Mutations in an antibody Fv against Pseudomonas GroES

The target was the co-chaperonin GroES from Pseudomonas: MKLRPLHDRVVIRRSEEETKTAGGIVLPGSAAEKPNRGEIVAVGTGRVLDNGEVRALAVKVGDKVVFGPYSGSNTVKVDGEDLLVMSENEILAVVEG

The starting Fv, with its heavy (H:) and light (L:) chains each numbered sequentially, was: VH: EVKLVESGGDLVKPGGSLKLSCAASGFTFDDFPMSWVRQTPDKRLEWVATITKRGIKTYYPDSVKGRFTISRDNAKNTLYLQIDSLKSEDTAIYFCARVPTRTYPSYWGQGTSVTVSS VL: DIVMTQSPATLSVTPGDRVSLSCRASQTIEFLLHWYQQKSHESPRLLIKFASTRISGIPSRFSGSGSGSDFTLSINSVEPEDVGVYYCQNYGRVPETFGGGTKLEIK

Computed backbone of the complex, before any changes:
């Protein structure tokens, strides 16, 4: 099953926090807080403007993104996986490379 | 025009309680997370609470956790801060602030003054 | 908690001077830093969001740079109306934290 976001919404698979060192040692006391980064796995058709025209989104499937610390509240579970749904304007940057 | 107007600040004794309000206008209130930030008499700024745009999640620093409660009424375009068990270090000007997004800047109100004194 | 350290604490300048205000985070916050100006008897006003994005209506003499843990606010030709206190804000990690401020004043 997959989500189809509407209009200016995107679906993001959140990056996992790194809890191990290069040697595979789990860091004790690591915060459980997940990073505000992820990969876009679906995009809506575009932002509907006041005049009815549709503006294409600035992001695409496969983009690695950074989003704000308060943007992760819309979690949807799909096939046992937690995914984020948010508006494009909650994305702060695309990570290059 | 974005407008945020705080109210409810007062002179209170230690151990007392207050409820601050912030009336919002000029923007779509429920599209934004909202915050309270205070400025102490020495001019330091301290974040004290954030609430998500639908009110589902709240965030606090340890210094106020358990004593302060942020809430919002999106039907009334109003943000609230319940302040319990007040201490002298809670003396400050409390600002209501709109959290910035990629496209929209933050905006701060003029503040409401809380003084905790015996 | 991330400690934000601003320097200098006070900066006395002559109009037309180029100045740089420093803000250092105790851990990386990537680009998730905001700069504010607070004039006497006013609330803080956002100048720069996300380290380098100047807010619409802010004069072009203001610019922000840096990433990770070291950030700079630059004013390339100070004007008398720039007097005030400048704060940096960690937005990258909860709890959000502010620097102690840099007071800009005219000699």
């Amino acid at each position: 099953m997959k989500l189809r976001p509407l209009h200016d919404r995107v679906v993001i698979r959140r990056s996992e926090e790194e809890t191990k060192t290069a040697g595979g040692i789990v860091l004790p006391g690591s915060a459980a807080e997940k990073p505000n980064r992820g990969e876009i796995v679906a995009v809506g058709t575009g932002r509907v403007l006041d005049n009815g025209e549709v503006r294409a989104l600035a992001v695409k499937v496969g983009d690695k993104v950074v989003f704000g610390p308060y943007s992760g509240s819309n979690t949807v579970k799909v096939d046992g996986e937690d995914l984020l749904v948010m508006s494009e304007n909650e994305i702060l940057a695309v990570v290059e490379g | 025009e974005v407008k945020l107007v705080e109210s409810g600040g007062d002179l209170v004794k230690p151990g007392g309680s207050l409820k601050l309000s912030c009336a919002a206008s000029g923007f779509t209130f429920d599209d934004f997370p909202m915050s309270w930030v205070r400025q102490t008499p020495d001019k330091r700024l301290e974040w004290v609470a954030t609430i998500t745009k639908r009110g589902i999640k709240t965030y606090y620093p340890d210094s106020v956790k358990g004593r302060f409660t942020i809430s919002r009424d999106n039907a009334k375009n109003t943000l609230y801060l319940q302040i319990d068990s007040l201490k002298s270090e809670d003396t400050a000007i409390y600002f209501c602030a709109r959290v910035p997004t990629r496209t929209y800047p933050s905006y701060w109100g003029q503040g409401t003054s809380v003084t905790v004194s015996s | 908690d991330i400690v934000m350290t601003q320097s200098p604490a006070t900066l006395s300048v002559t109009p037309g001077d180029r100045v740089s205000l420093s803000c250092r985070a105790s851990q990386t916050i990537e680009f998730l830093l905001h700069w504010y100006q607070q004039k006497s008897h006013e609330s803080p006003r956002l100048l720069i969001k996300f380290a380098s994005t100047r807010i619409s209506g802010i004069p072009s003499r203001f610019s922000g740079s840096g990433s990770g843990s070291d950030f700079t606010l630059s004013i390339n030709s100070v004007e008398p109306e720039d007097v005030g206190v400048y704060y940096c804000q960690n937005y990258g990690r909860v709890p959000e934290t502010f620097g102690g401020g840099t007071k800009l004043e005219i000699k």

All structures and effects below were computed by a prediction model rather than measured, and real binding may differ.

The first mutant, H:Y59F in CDR-H2, left predicted affinity about the same. Phenylalanine lay against target Y70 as tyrosine had, suggesting that the hydroxyl contributed little. The starting design remained the baseline.

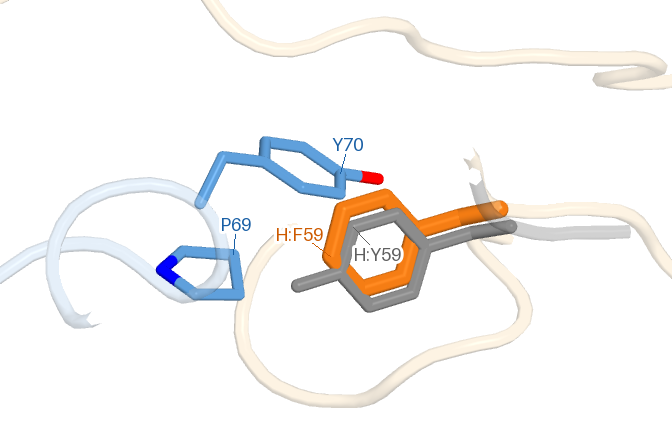
H:Y59F beside target P69 and Y70, with the old side chain in gray, the new one in orange and target residues in blue. The close-ups each come from a single predicted structure, whose polar contacts are dashed; the text counts only contacts that most of the models share.

H:P105G in CDR-H3 made no appreciable difference to computed binding. Neither the rigid proline nor the flexible glycine kept a lasting contact with the target, and the mutation was not retained.

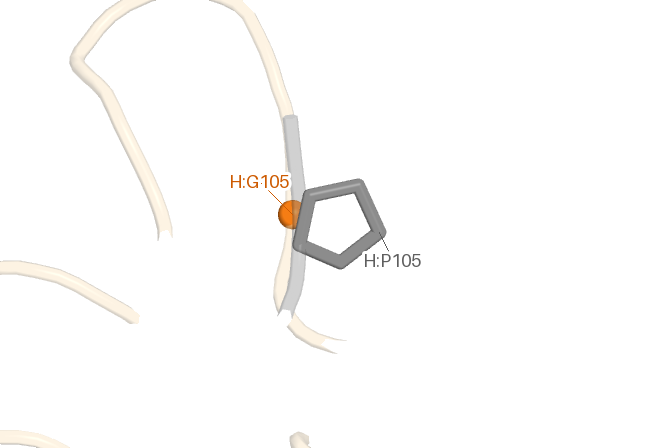
H:P105G, with no target residue near enough to be drawn.

With H:Y59V, predicted affinity decreased. The tyrosine had rested against target Y70, whereas the mutant could not be placed reliably on the target. Its contacts were therefore unknown, but a short, branched valine may have been unable to cover Y70 as an aromatic ring did.

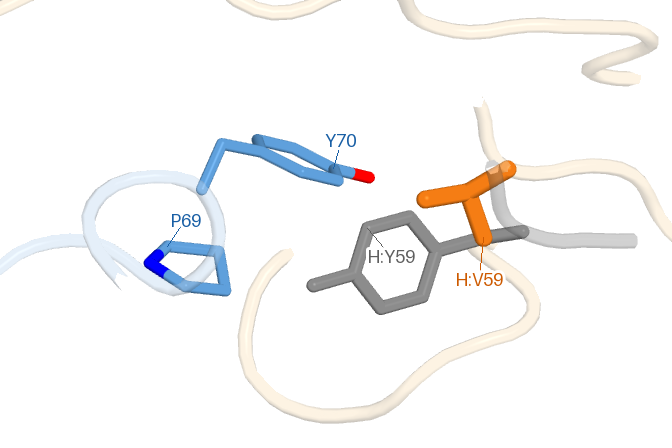
H:Y59V with target P69 and Y70.

The CDR-H3 mutant H:R102L was predicted to bind more weakly. Arginine had formed a salt bridge with target E88, hydrogen-bonded to the backbones of target N89 and I91, and touched target L92. Leucine offered no charge to pair with E88, a possible cause, although the mutant's binding mode was too uncertain to confirm it.

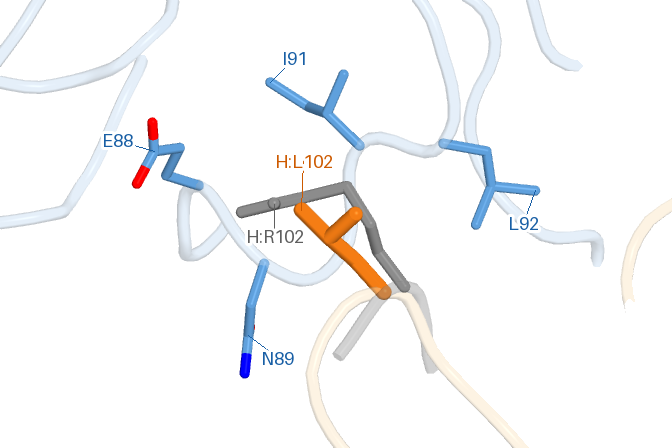
H:R102L overlaid on the baseline pose, with target E88, N89, I91 and L92.

The predicted effect of L:G92A in CDR-L3 was neutral. Glycine had made no stable contact, and the added methyl only grazed target N36 and P69. Elsewhere, H:V99 gained contact with target Y70, to no evident benefit. The baseline stayed as it was.

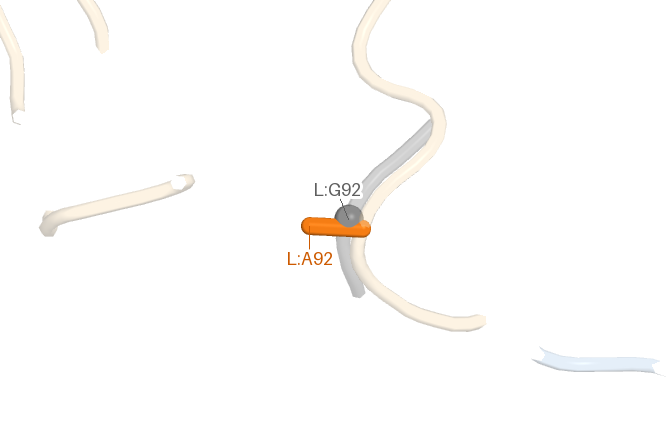
L:G92A, with no target residue within drawing distance.

Computed binding went up with H:T103D in CDR-H3. Threonine had scarcely reached target N89, while aspartate settled against it and formed a hydrogen bond to it through the binder's backbone. H:R102 meanwhile lost its hydrogen bond to target I91 and its contact with target L92. No new salt bridge appeared, so the gain may have come from a closer fit around N89 rather than from charge pairing. This mutant became the baseline.

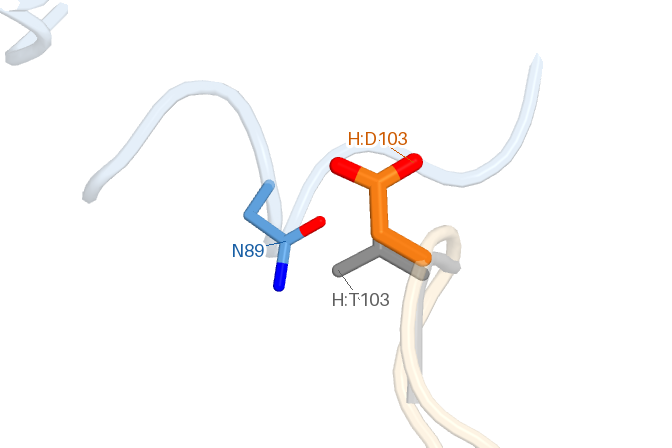
H:T103D next to target N89.

H:R102W had a negative predicted effect. In the new baseline, arginine still paired with target E88, despite lying near the positive charge of target R55. No dependable pose emerged for the tryptophan mutant. Together with the leucine result, this suggested that a bulky hydrophobic side chain was poorly suited to these charged surroundings.

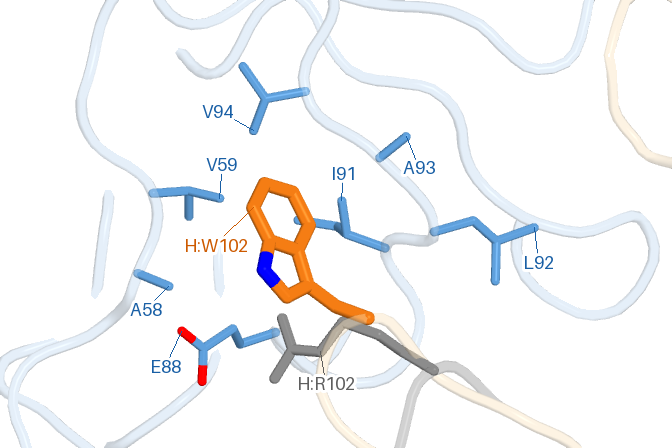
H:R102W with target A58, V59, E88 and I91 through V94.

Predicted affinity increased with L:Y91W in CDR-L3. Tyrosine had contacted target P69 and Y70, whereas tryptophan spanned target G68, P69 and L92. H:T101 also came into contact with target N89. The larger ring plausibly helped by bridging the target's loop and the hydrophobic L92 on a nearby strand. The mutation was kept, making H:T103D/L:Y91W the baseline.

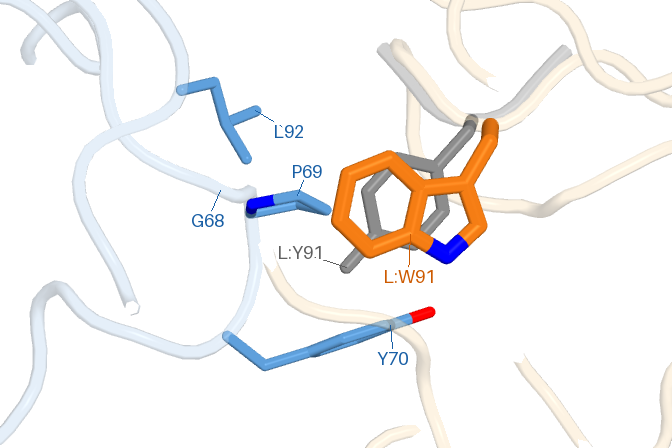
L:Y91W among target G68, P69, Y70 and L92.

When H:R102S was made on this baseline, computed binding went down. Serine preserved the backbone-to-backbone hydrogen bond with target N89 and added another to that residue's backbone, but gave up arginine's salt bridge to target E88 and its packing against E88 and N89. A hydrogen bond from H:Y104 to target R47 also disappeared, while L:W91 gained contact with target Y70. The losses apparently outweighed the gains.

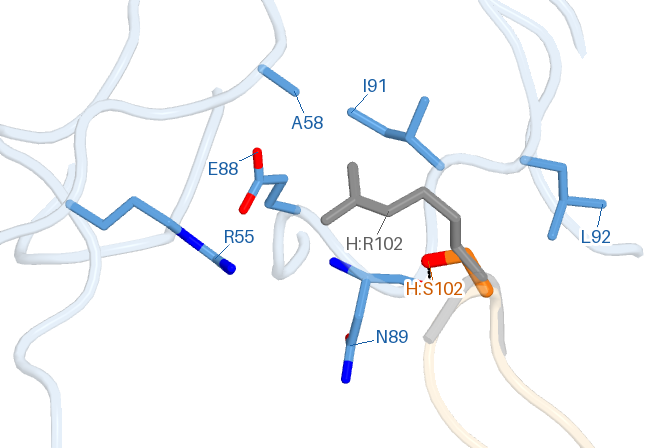
H:R102S with target R55, A58, E88, N89, I91 and L92.

L:F31L in CDR-L1 decreased predicted affinity. Phenylalanine had covered a hydrophobic patch formed by target V66, L92 and A93, and leucine held no consistent contact there. L:L32 picked up V66 and the backbone of L:G92 bonded to target N36, but H:P33, H:T101 and H:Y104 lost their contacts with target Y70, N89 and R47, respectively. The patch seemed to need the reach of the ring as well as its hydrophobicity.

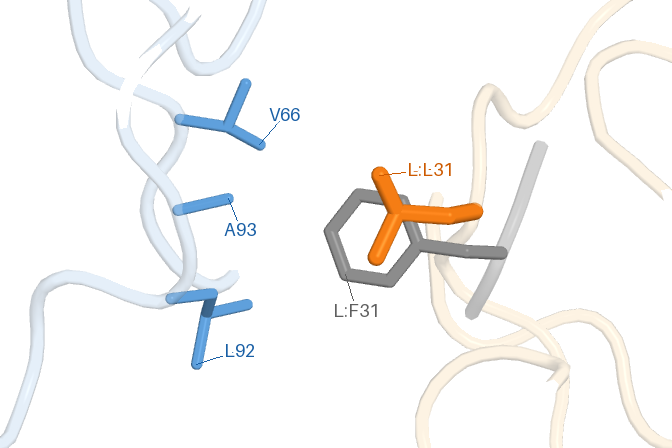
L:F31L beside target V66, L92 and A93.

The mutant carrying H:T101N in CDR-H3 was predicted to bind more tightly. Threonine and asparagine both sat against target N89, so the contacts did not explain the improvement. The baseline became H:T101N/H:T103D/L:Y91W.

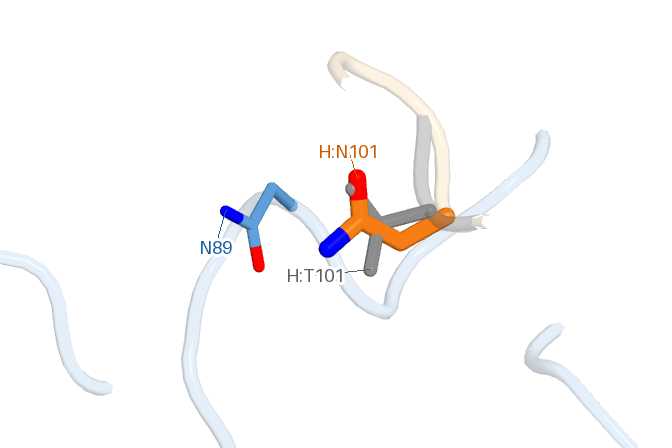
H:T101N next to target N89.

Computed binding held roughly steady with L:G92F. Where glycine had lacked a stable contact, the large ring only brushed target N36 and P69, much as alanine had, and H:P33 lost contact with target Y70. The position seemed to tolerate bulk without profiting from it, and glycine stayed.

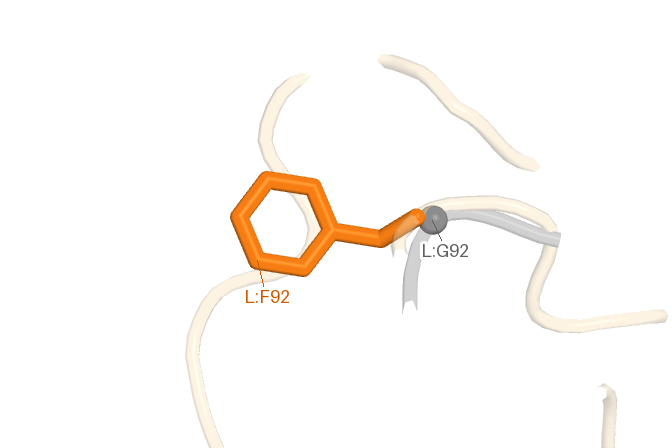
L:G92F, with no target residue close enough to show.

H:R102S was tried again, now alongside H:N101, and predicted affinity was essentially unchanged. The salt bridge to target E88 was again lost. This time, however, serine stayed packed against target N89 and hydrogen-bonded to the backbones of both N89 and target I91, while H:D103 gained a hydrogen bond to N89. This richer polar network may have compensated, which would explain why the same mutation fared differently once its neighbor had changed. The baseline kept arginine.

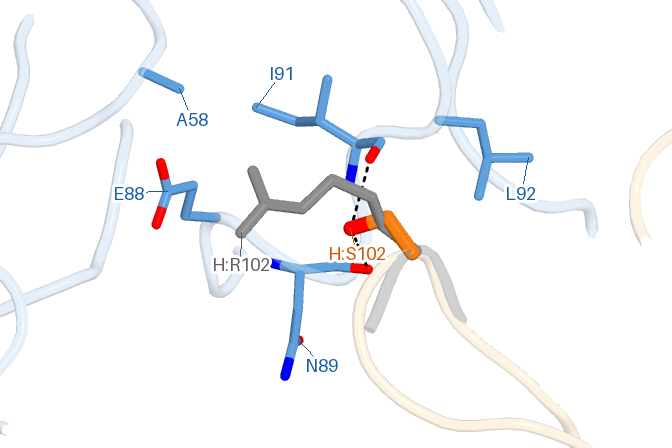
H:R102S with target A58, E88, N89, I91 and L92.

For H:Y104E in CDR-H3, the predicted effect was negligible. Tyrosine only skimmed target R47 and N89 in this baseline, and glutamate found no lasting partner, not even the oppositely charged R47. H:V99 lost contact with target Y70 at no apparent cost. The mutation was not carried forward.

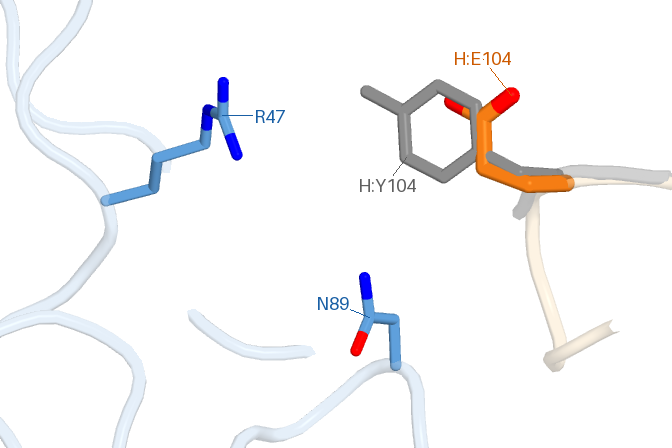
H:Y104E with target R47 and N89.

The CDR-L3 mutant L:V94L was predicted to bind about as well as the baseline. Leucine kept valine's contact with target Y70 and also reached target P69, but H:P33 came away from Y70 and L:W91 from target L92. These changes may have canceled out, and valine was retained.

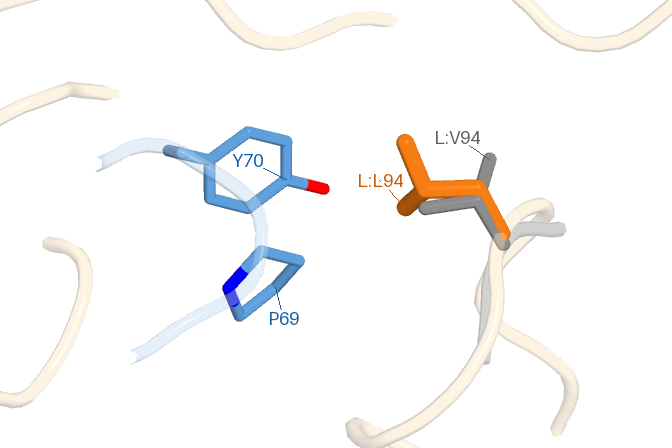
L:V94L beside target P69 and Y70.

H:Y59R lowered computed binding. Arginine still lay against target Y70 and added a salt bridge to target E33, while H:V99 lost its Y70 contact. Since phenylalanine had been tolerated here and valine had not, the position appeared to favor an aromatic ring, for which a new charge pair was no substitute.

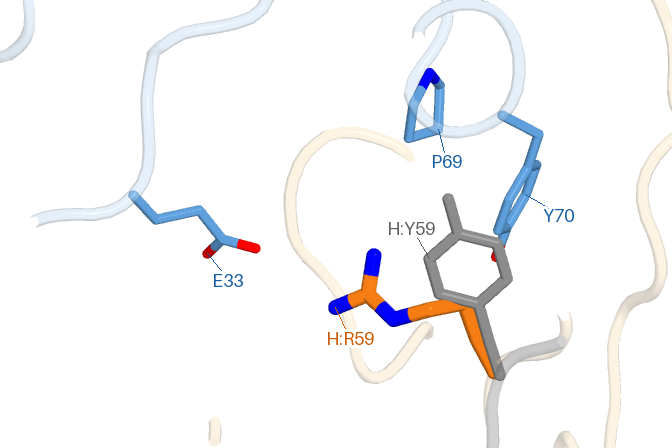
H:Y59R with target E33, P69 and Y70.

The predicted effect of L:F50I in CDR-L2 was negative. Isoleucine touched target L92 as phenylalanine had, but L:F31 lost its own contact with L92, and H:D103 no longer packed against target N89. New packing of L:E30 against target R37 and of L:L32 against target V66 did not make up the difference. The flat ring may have helped seat the surrounding residues in a way that a branched side chain could not.

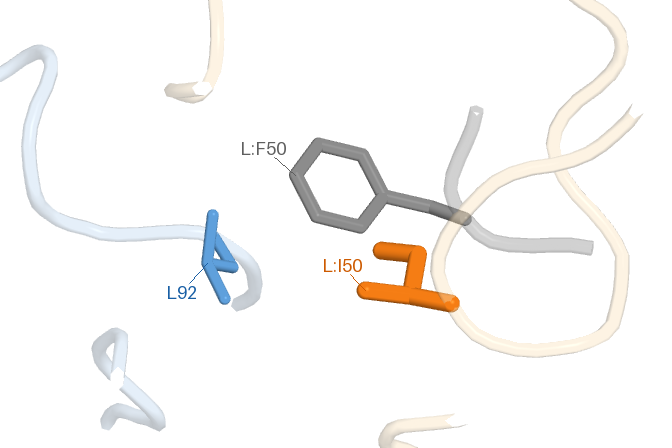
L:F50I next to target L92.

The best design overall was H:T101N/H:T103D/L:Y91W. It was predicted to bind far more tightly than the starting Fv, with moderate confidence in the modelled interface. Its sequence was: VH: EVKLVESGGDLVKPGGSLKLSCAASGFTFDDFPMSWVRQTPDKRLEWVATITKRGIKTYYPDSVKGRFTISRDNAKNTLYLQIDSLKSEDTAIYFCARVPNRDYPSYWGQGTSVTVSS VL: DIVMTQSPATLSVTPGDRVSLSCRASQTIEFLLHWYQQKSHESPRLLIKFASTRISGIPSRFSGSGSGSDFTLSINSVEPEDVGVYYCQNWGRVPETFGGGTKLEIK

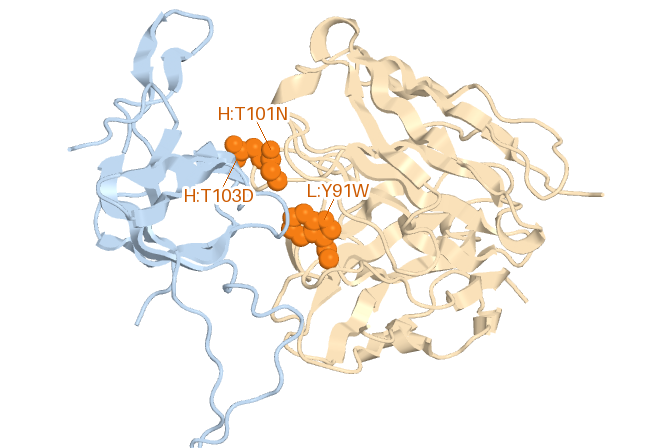
The final complex, with the target in pale blue, the binder in pale orange and the side chains changed by H:T101N/H:T103D/L:Y91W as orange spheres.

Taken together, the predictions favored large aromatic side chains around target L92: phenylalanine at L:31, which also covered target V66 and A93, phenylalanine at L:50, and tryptophan at L:91, which extended to target G68 and P69. Target Y70 was best served by tyrosine or phenylalanine at H:59, with H:P33, H:T50, H:V99, L:V94 and a hydrogen-bonding L:E96 gathered around it.

At target E88 and N89, the predictions favored a polar CDR-H3 with H:N101, H:R102 and H:D103. Serine matched arginine at H:102 only once H:N101 was present. Salt bridges from H:K53 to target E90 and from L:E30 to target R37 appeared in both the starting and final models, although no mutant tested them. The changes to avoid, by these predictions, were hydrophobic residues at H:102, valine or arginine at H:59, and aliphatic replacements for the rings at L:31 and L:50. The mutations tried at L:92, L:94, H:104 and H:105 were tolerated but brought no predicted gain.